# Mutating a nanobody against Helicobacter dihydroneopterin aldolase/epimerase

The target is a dihydroneopterin aldolase/epimerase domain-containing protein from Helicobacter.

Target sequence: MSNLTLNNSKQDSAHCVLESKPYTICLEDFILEVIIGILPSEREKAQKILINAEFIWNPKIQAQCEDSMNLDKREDFLDYRDLREFIKESFARQFGLLEEAQSYFYREIPLRFPQIKEFWIKITKLEIFEDCKVSIKINYQK

Starting nanobody, numbered sequentially rather than by an antibody scheme: DVQLVESGGGLVQPGGSLRLSCAASESISRFPNMAWYRQGPGEQRELVAVIIVDGDTNYADSVKGRFTISRDNAKNMVYLLMSNLRPEDTAVYYCNRNSITPWGQGTQVTVSS

Predicted complex (target, then binder):
């Protein structure tokens, strides 16, 4: 049950306290060219992978979003650009198995983004077979 | 782009303490996550600690209980208080808004007797 408490002052301050609702950030069809895999050819040539992910978070002060044009009120904001960039830069580690990448994300995402309560990430090798694609999916709950 | 300058590193004996500082060129209240990273010799850069704008923190297991991250949004500063330092804490330490390139120069911490 969400309770809406609006306490507008004459000074246009929105110090209302609302029960926040969970949001989901969706990374859809995020394509990267990366070094991944254990075969010698995979170590030498980047291949395309496809990433889909959802990150569930619950901001503490969502009612102040009515004044969201105030940049100084970005408390507990979760920046989807940081999530995207972290995932992209992580592949500079040149993981061997897809499972290694997913273990890294399972450990590191909750550490780096304490706002996130739940997430899943699906990593797909797009070029490994002519007739199918292979993916590894991981789910995390706090 | 924000400029981040790390300082406060140095040579310290095992069991010693250091406080690292990160000065930002603009308001860090615009960045919900700020973090310290480190890169040891021949190693990849790894997360040490993160602090979000509301003050919640997380730490890598290797430093829990020994390191404390804090931020001062009014001064545009992020700090890392390191206690009970060990030789394996030897690294270049970096401040960043959670993986946004480019990285700063870092500050060297060396723990040896």
């Amino acid at each position: 049950m969400s309770n809406l408490t609006l306490n507008n002052s004459k000074q246009d301050s929105a110090h209302c306290v609302l029960e926040s609702k969970p949001y989901t950030i969706c990374l859809e069809d995020f394509i990267l060219e990366v070094i991944i895999g254990i075969l010698p050819s995979e170590r030498e040539k980047a291949q395309k992978i496809l990433i889909n992910a959802e990150f569930i978070w619950n901001p503490k002060i969502q009612a102040q979003c009515e004044d969201s044009m105030n940049l100084d009120k970005r408390e507990d904001f979760l920046d989807y650009r940081d999530l995207r960039e972290f995932i992209k830069e992580s592949f500079a580690r040149q993981f061997g198995l897809l499972e290694e990448a997913q273990s890294y994300f399972y450990r590191e995402i909750p550490l780096r983004f304490p706002q996130i309560k739940e997430f899943w990430i699906k990593i797909t090798k797009l070029e490994i077979f002519e007739d199918c694609k292979v993916s590894i999916k991981i789910n995390y709950q706090k | 782009d924000v400029q981040l300058v790390e300082s406060g590193g140095g040579l310290v004996q095992p069991g010693g303490s250091l406080r690292l500082s990160c000065a930002a060129s603009e308001s860090i209240s615009r960045f919900p996550n700020m973090a310290w990273y480190r890169q040891g010799p021949g190693e990849q850069r790894e997360l040490v600690a993160v602090i979000i704008v509301d003050g919640d923190t997380n730490y890598a297991d290797s430093v829990k209980g020994r390191f404390t991250i804090s931020r001062d949004n009014a001064k545009n500063m992020v700090y890392l208080l390191m206690s009970n330092l060990r030789p394996e804490d030897t690294a270049v330490y970096y401040c960043n808004r959670n993986s946004i390139t480019p990285w700063g120069q870092g500050t060297q911490v060396t723990v040896s007797s």

All structures and effects on binding here are computed rather than measured, and reflect how a structure prediction model judges the interface.

## Step 1: I100->K

Predicted affinity is lower with I100->K in the nanobody's CDR3. The isoleucine rests against the target's D82 and E85. Lysine might seem a natural partner for these acids, but it forms no salt bridge and touches only E85. A new contact between binder D54 and target D76 does not compensate, and the starting design remains the parent sequence.

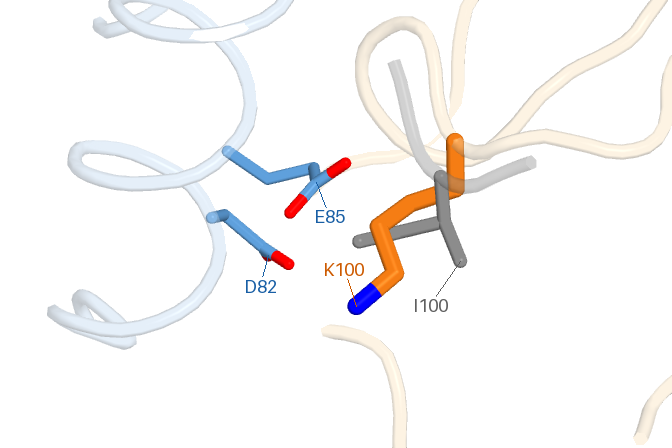
I100->K beside target D82 and E85, with the old side chain gray, the new one orange and target residues blue. Dashes in these pictures mark polar contacts in a single prediction; the description keeps to bonds found in a majority of the models.

## Step 2: S99->R

The calculation disfavors S99->R. This CDR3 serine lies against target F86 and hydrogen-bonds to target R112. With arginine, the model cannot place the nanobody reliably, perhaps because a long cation is awkward beside R112. Serine stays.

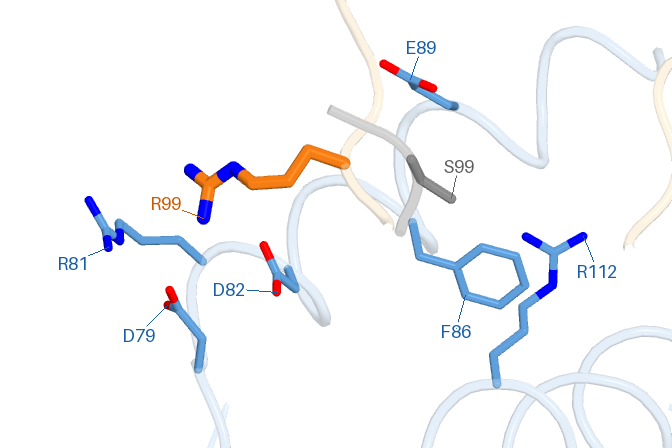
S99->R, overlaid on the parent's pose, near target F86, E89 and R112.

## Step 3: P32->G

P32->G, in CDR1, is expected to give a weaker binder. Proline sits against the ring of target F77, whereas the glycine variant has no dependable binding pose. Removing the side chain probably costs both nonpolar contact and loop stiffness, so proline is kept.

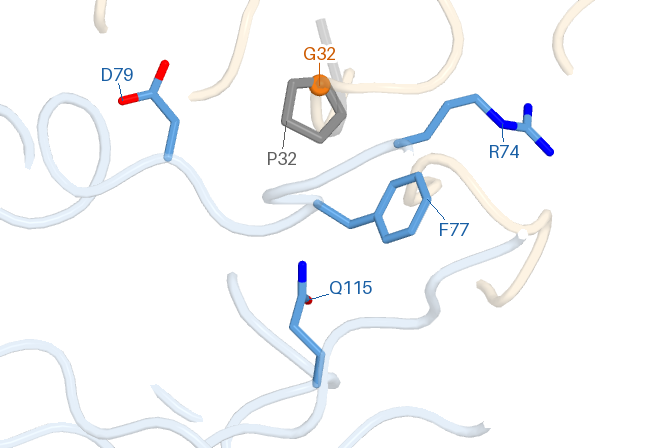
P32->G with target F77 and D79.

## Step 4: S99->K

With S99->K, predicted affinity is far lower. The serine's contacts with target F86 and R112 give way to an uncertain pose, and the mutation is dropped. Both long, positive side chains fare poorly here, though size and charge cannot be separated as causes.

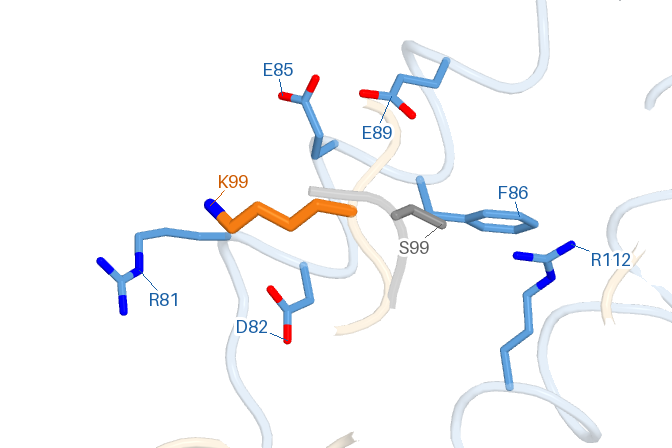
S99->K, superimposed on the parent's pose, among target E85, F86, E89 and R112.

## Step 5: P32->R

P32->R is strongly disfavored by the calculation. A flexible, charged chain replaces the compact ring that meets target F77, and no clear docking emerges. The target's nearby acids apparently offer no adequate substitute, and the parent sequence stands.

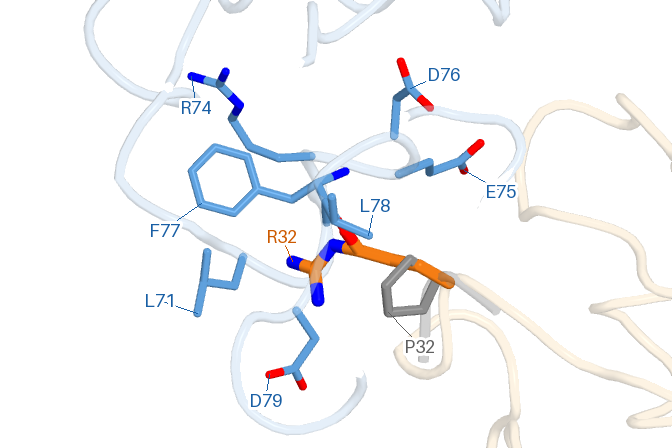
P32->R near target E75, D76, F77 and D79.

## Step 6: V50->I

The CDR2 mutation V50->I is expected to make a much weaker binder. Valine touches target P114, and one extra carbon leaves the model unsure of the complex. This suggests a snug site where even a conservative change is costly. Valine remains.

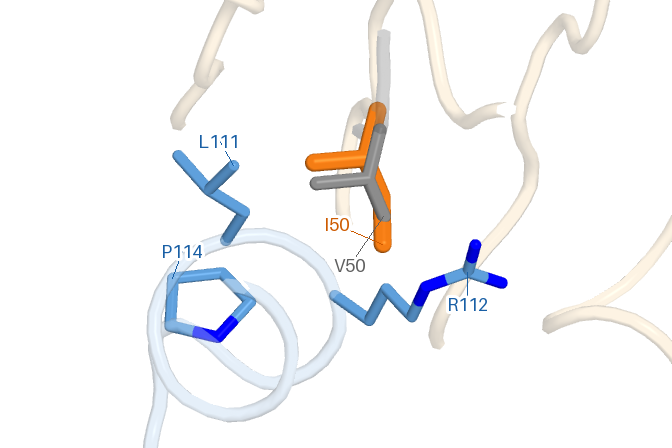
V50->I facing target L111, R112 and P114.

## Step 7: N58->L

Predicted affinity falls sharply with N58->L in CDR2. The asparagine hydrogen-bonds to the backbone of target P110 and L111 while touching L111 and P114. Leucine is similar in size, but its side chain cannot form those bonds, which may explain why the variant lacks a reliable pose. It is set aside.

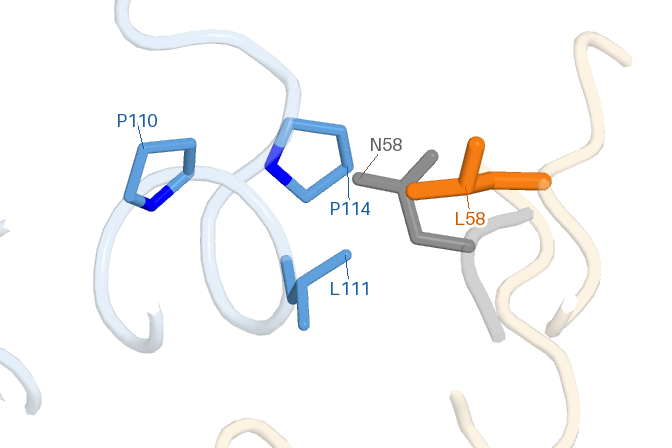
N58->L alongside target P110, L111 and P114.

## Step 8: I100->R

I100->R leaves predicted affinity about the same. Isoleucine's packing against target D82 and E85 is exchanged for a salt bridge to D82, but the new charge also approaches target R81. Attraction and repulsion may roughly cancel. The parent sequence keeps I100.

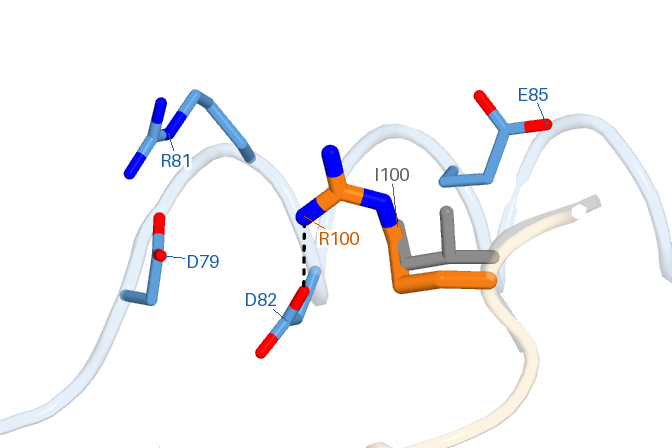
I100->R among target D79, R81, D82 and E85.

## Step 9: N33->H

The calculation heavily disfavors N33->H in CDR1. Asparagine makes hydrogen bonds to the target's R112 backbone and to Q115. Histidine can also form hydrogen bonds, but its bulkier ring probably cannot match that geometry. The pose becomes uncertain, and asparagine is retained.

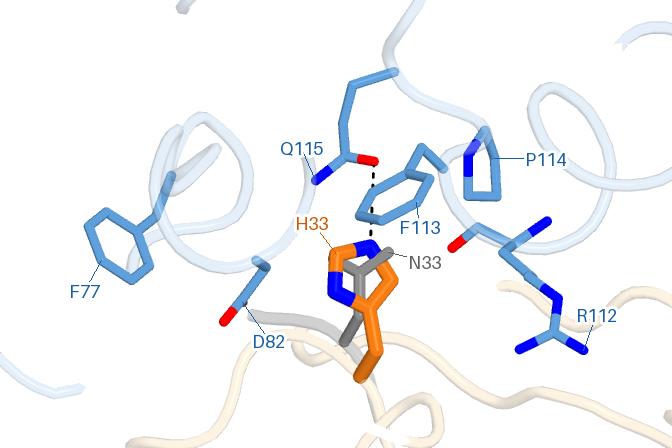
N33->H near target R112, F113, P114 and Q115.

## Step 10: R30->L

R30->L is neither favored nor disfavored by the calculation. Neither residue holds a consistent contact with the target from this CDR1 position, which fits the lack of effect. The parent sequence is unchanged.

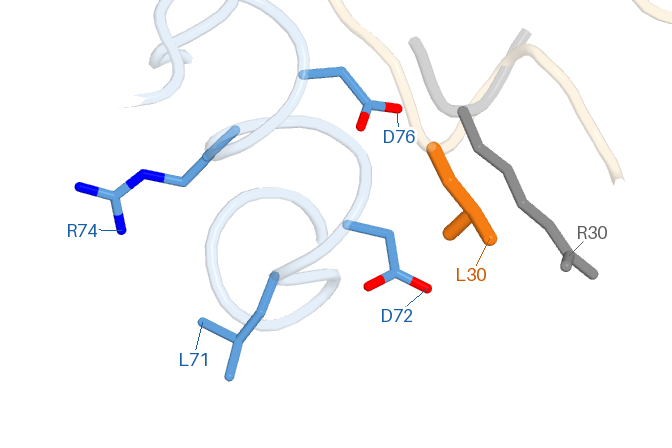
R30->L with target L71, D72, R74 and D76.

## Step 11: V50->D

A much weaker binder is expected from V50->D. Valine's nonpolar contact with target P114 is replaced by an unresolved pose. Burying a carboxylate against proline would probably strip it of water without supplying a charged partner. The mutation is discarded.

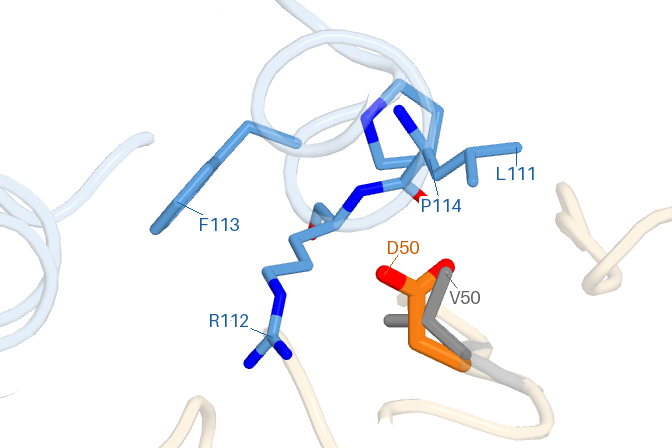
V50->D, placed on the parent's pose, by target R112 and P114.

## Step 12: N33->L

Predicted affinity is much lower for N33->L. Leucine has no polar group to reproduce the bonds to target R112 and Q115, and the model finds no convincing placement. Together with histidine, this suggests that both shape and hydrogen bonding matter. N33 stays.

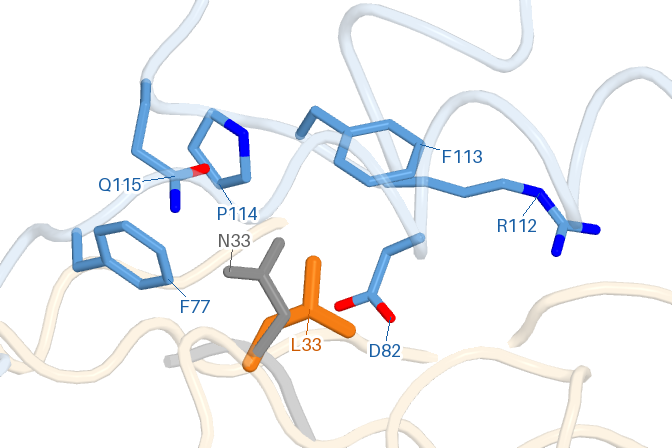
N33->L, overlaid on the parent's pose, near target R112 and Q115.

## Step 13: N98->I

Predicted affinity is higher with N98->I in CDR3. Asparagine hydrogen-bonds to the backbone of target R112 and touches F113. Isoleucine gives up that bond but nestles against target F86, R112 and F113. The wider nonpolar contact probably outweighs the loss, so a backbone hydrogen bond can be worth trading when aromatic rings surround it. I98 joins the parent sequence.

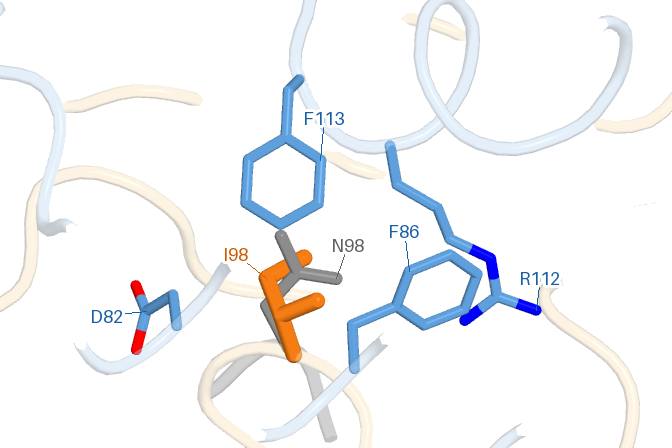
N98->I against target D82, F86, R112 and F113.

## Step 14: V50->N

On the new parent, V50->N is strongly disfavored by the calculation. Valine now contacts both R112 and P114 of the target, while the asparagine variant cannot be docked with confidence. Since a neutral polar residue, an acid and a larger hydrophobe all do badly, the site seems to need valine's size as well as its nonpolar surface. V50 is kept.

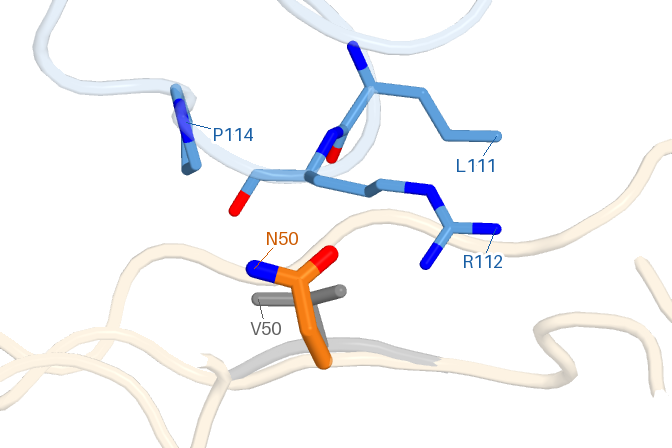
V50->N, superimposed on the parent's pose, facing target L111, R112 and P114.

## Step 15: P32->M

P32->M is expected to be a far weaker binder. In this parent, proline touches target F77 and D79. Methionine preserves nonpolar character yet yields no trustworthy pose, suggesting that hydrophobicity alone is insufficient. It is not carried forward.

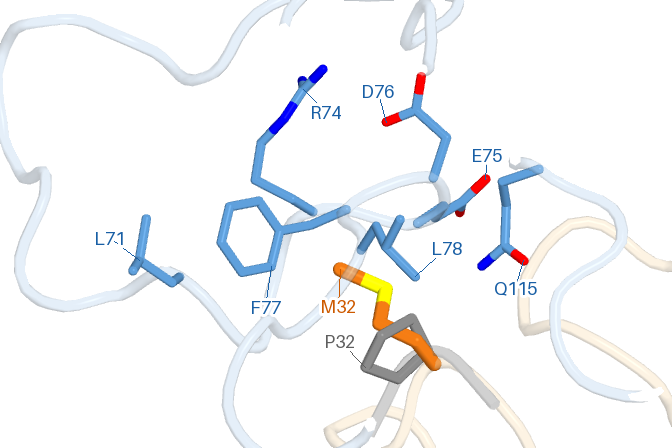
P32->M near target D76, F77 and Q115.

## Step 16: P32->F

P32->F lowers predicted affinity greatly. Phenylalanine could in principle stack with target F77, but proline's contacts with F77 and D79 are replaced by an ill-defined complex. Small, charged, flexible and aromatic replacements all lose, pointing to proline's compact shape or backbone constraint. Proline remains.

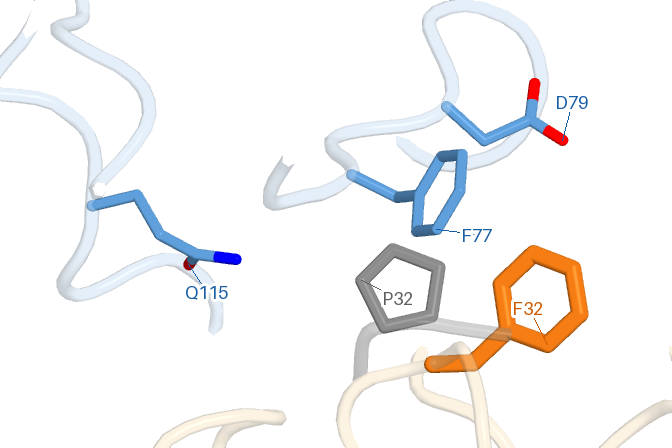
P32->F beside target F77, D79 and Q115.

## Step 17: I100->R

Made on the parent carrying I98, I100->R is favored by the calculation. Where isoleucine touches target D82 and E85, arginine forms salt bridges with both D79 and D82 and lies along R81 and E85, though still close to R81's like charge. Binder S99 gains contact with target F86 and E89, including a hydrogen bond to E89, while binder R97 loses its salt bridge to D82.

The same mutation is neutral in step 8, and the two backgrounds differ only at position 98. I98 may seat CDR3 so that arginine reaches both acids, which shows why a neutral mutation deserves another look after a neighbor changes. R100 enters the parent sequence.

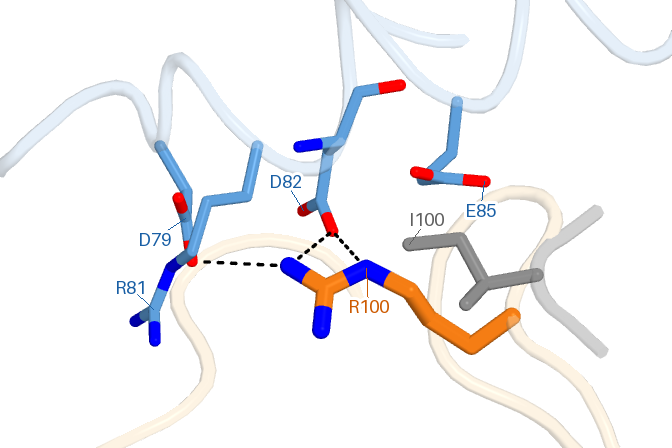
I100->R in the I98 background, among target D79, R81, D82 and E85.

## Step 18: S99->Y

Predicted affinity is far lower with S99->Y. Serine touches target E85, F86 and E89 and hydrogen-bonds to E89, whereas tyrosine retains only the E85 contact. Binder P32 also loses target D79, while binder R30 picks up target L71, suggesting that the ring shifts the nanobody. Bulk is the feature tyrosine shares with arginine and lysine, so crowding is a plausible common cause. Serine is retained.

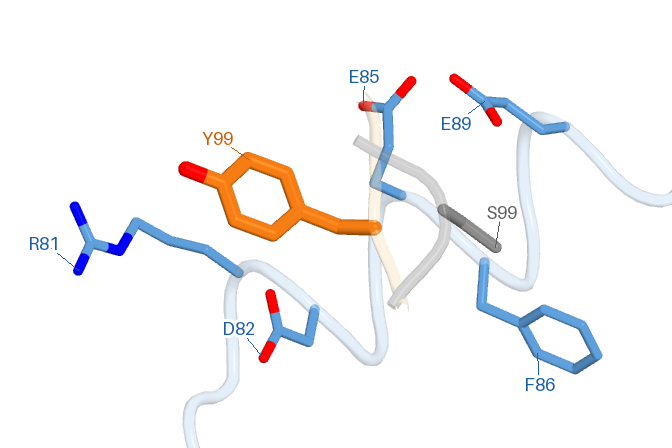
S99->Y near target E85, F86 and E89.

## The resulting design

The best design carries N98->I + I100->R. It is expected to be a much stronger binder than the starting nanobody, although its modelled interface is only moderately confident.

Final sequence: DVQLVESGGGLVQPGGSLRLSCAASESISRFPNMAWYRQGPGEQRELVAVIIVDGDTNYADSVKGRFTISRDNAKNMVYLLMSNLRPEDTAVYYCNRISRTPWGQGTQVTVSS

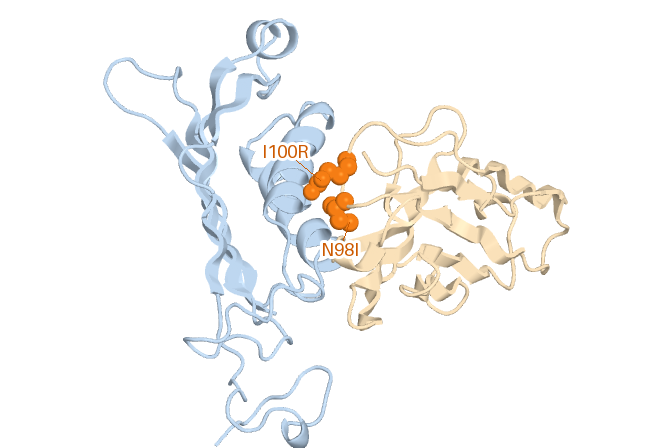
The final complex, with the target pale blue, the nanobody pale orange and the side chains of I98 and R100 as orange spheres.

## What this target wants from a binder

In CDR3, the predictions favor a branched hydrophobe at position 98 against target F86, R112 and F113. With that in place, they favor arginine at 100, bridging target D79 and D82. Between them, a small serine at 99 can bond to target E89.

The target's stretch from P110 to Q115 is best served by the original residues: asparagines at binder positions 33 and 58 for backbone hydrogen bonds, and valine at 50 for a close nonpolar fit. Proline is preferred at 32, against target F77. Binder L47 and I52 add packing and D56 pairs with target K60, but these positions are untested.

The predictions argue against bulky residues at 99, larger or polar residues at 50, and replacing P32, N33 or N58. Nearby acids alone do not justify adding a positive charge, which is favored here only where it forms two salt bridges and keeps its packing.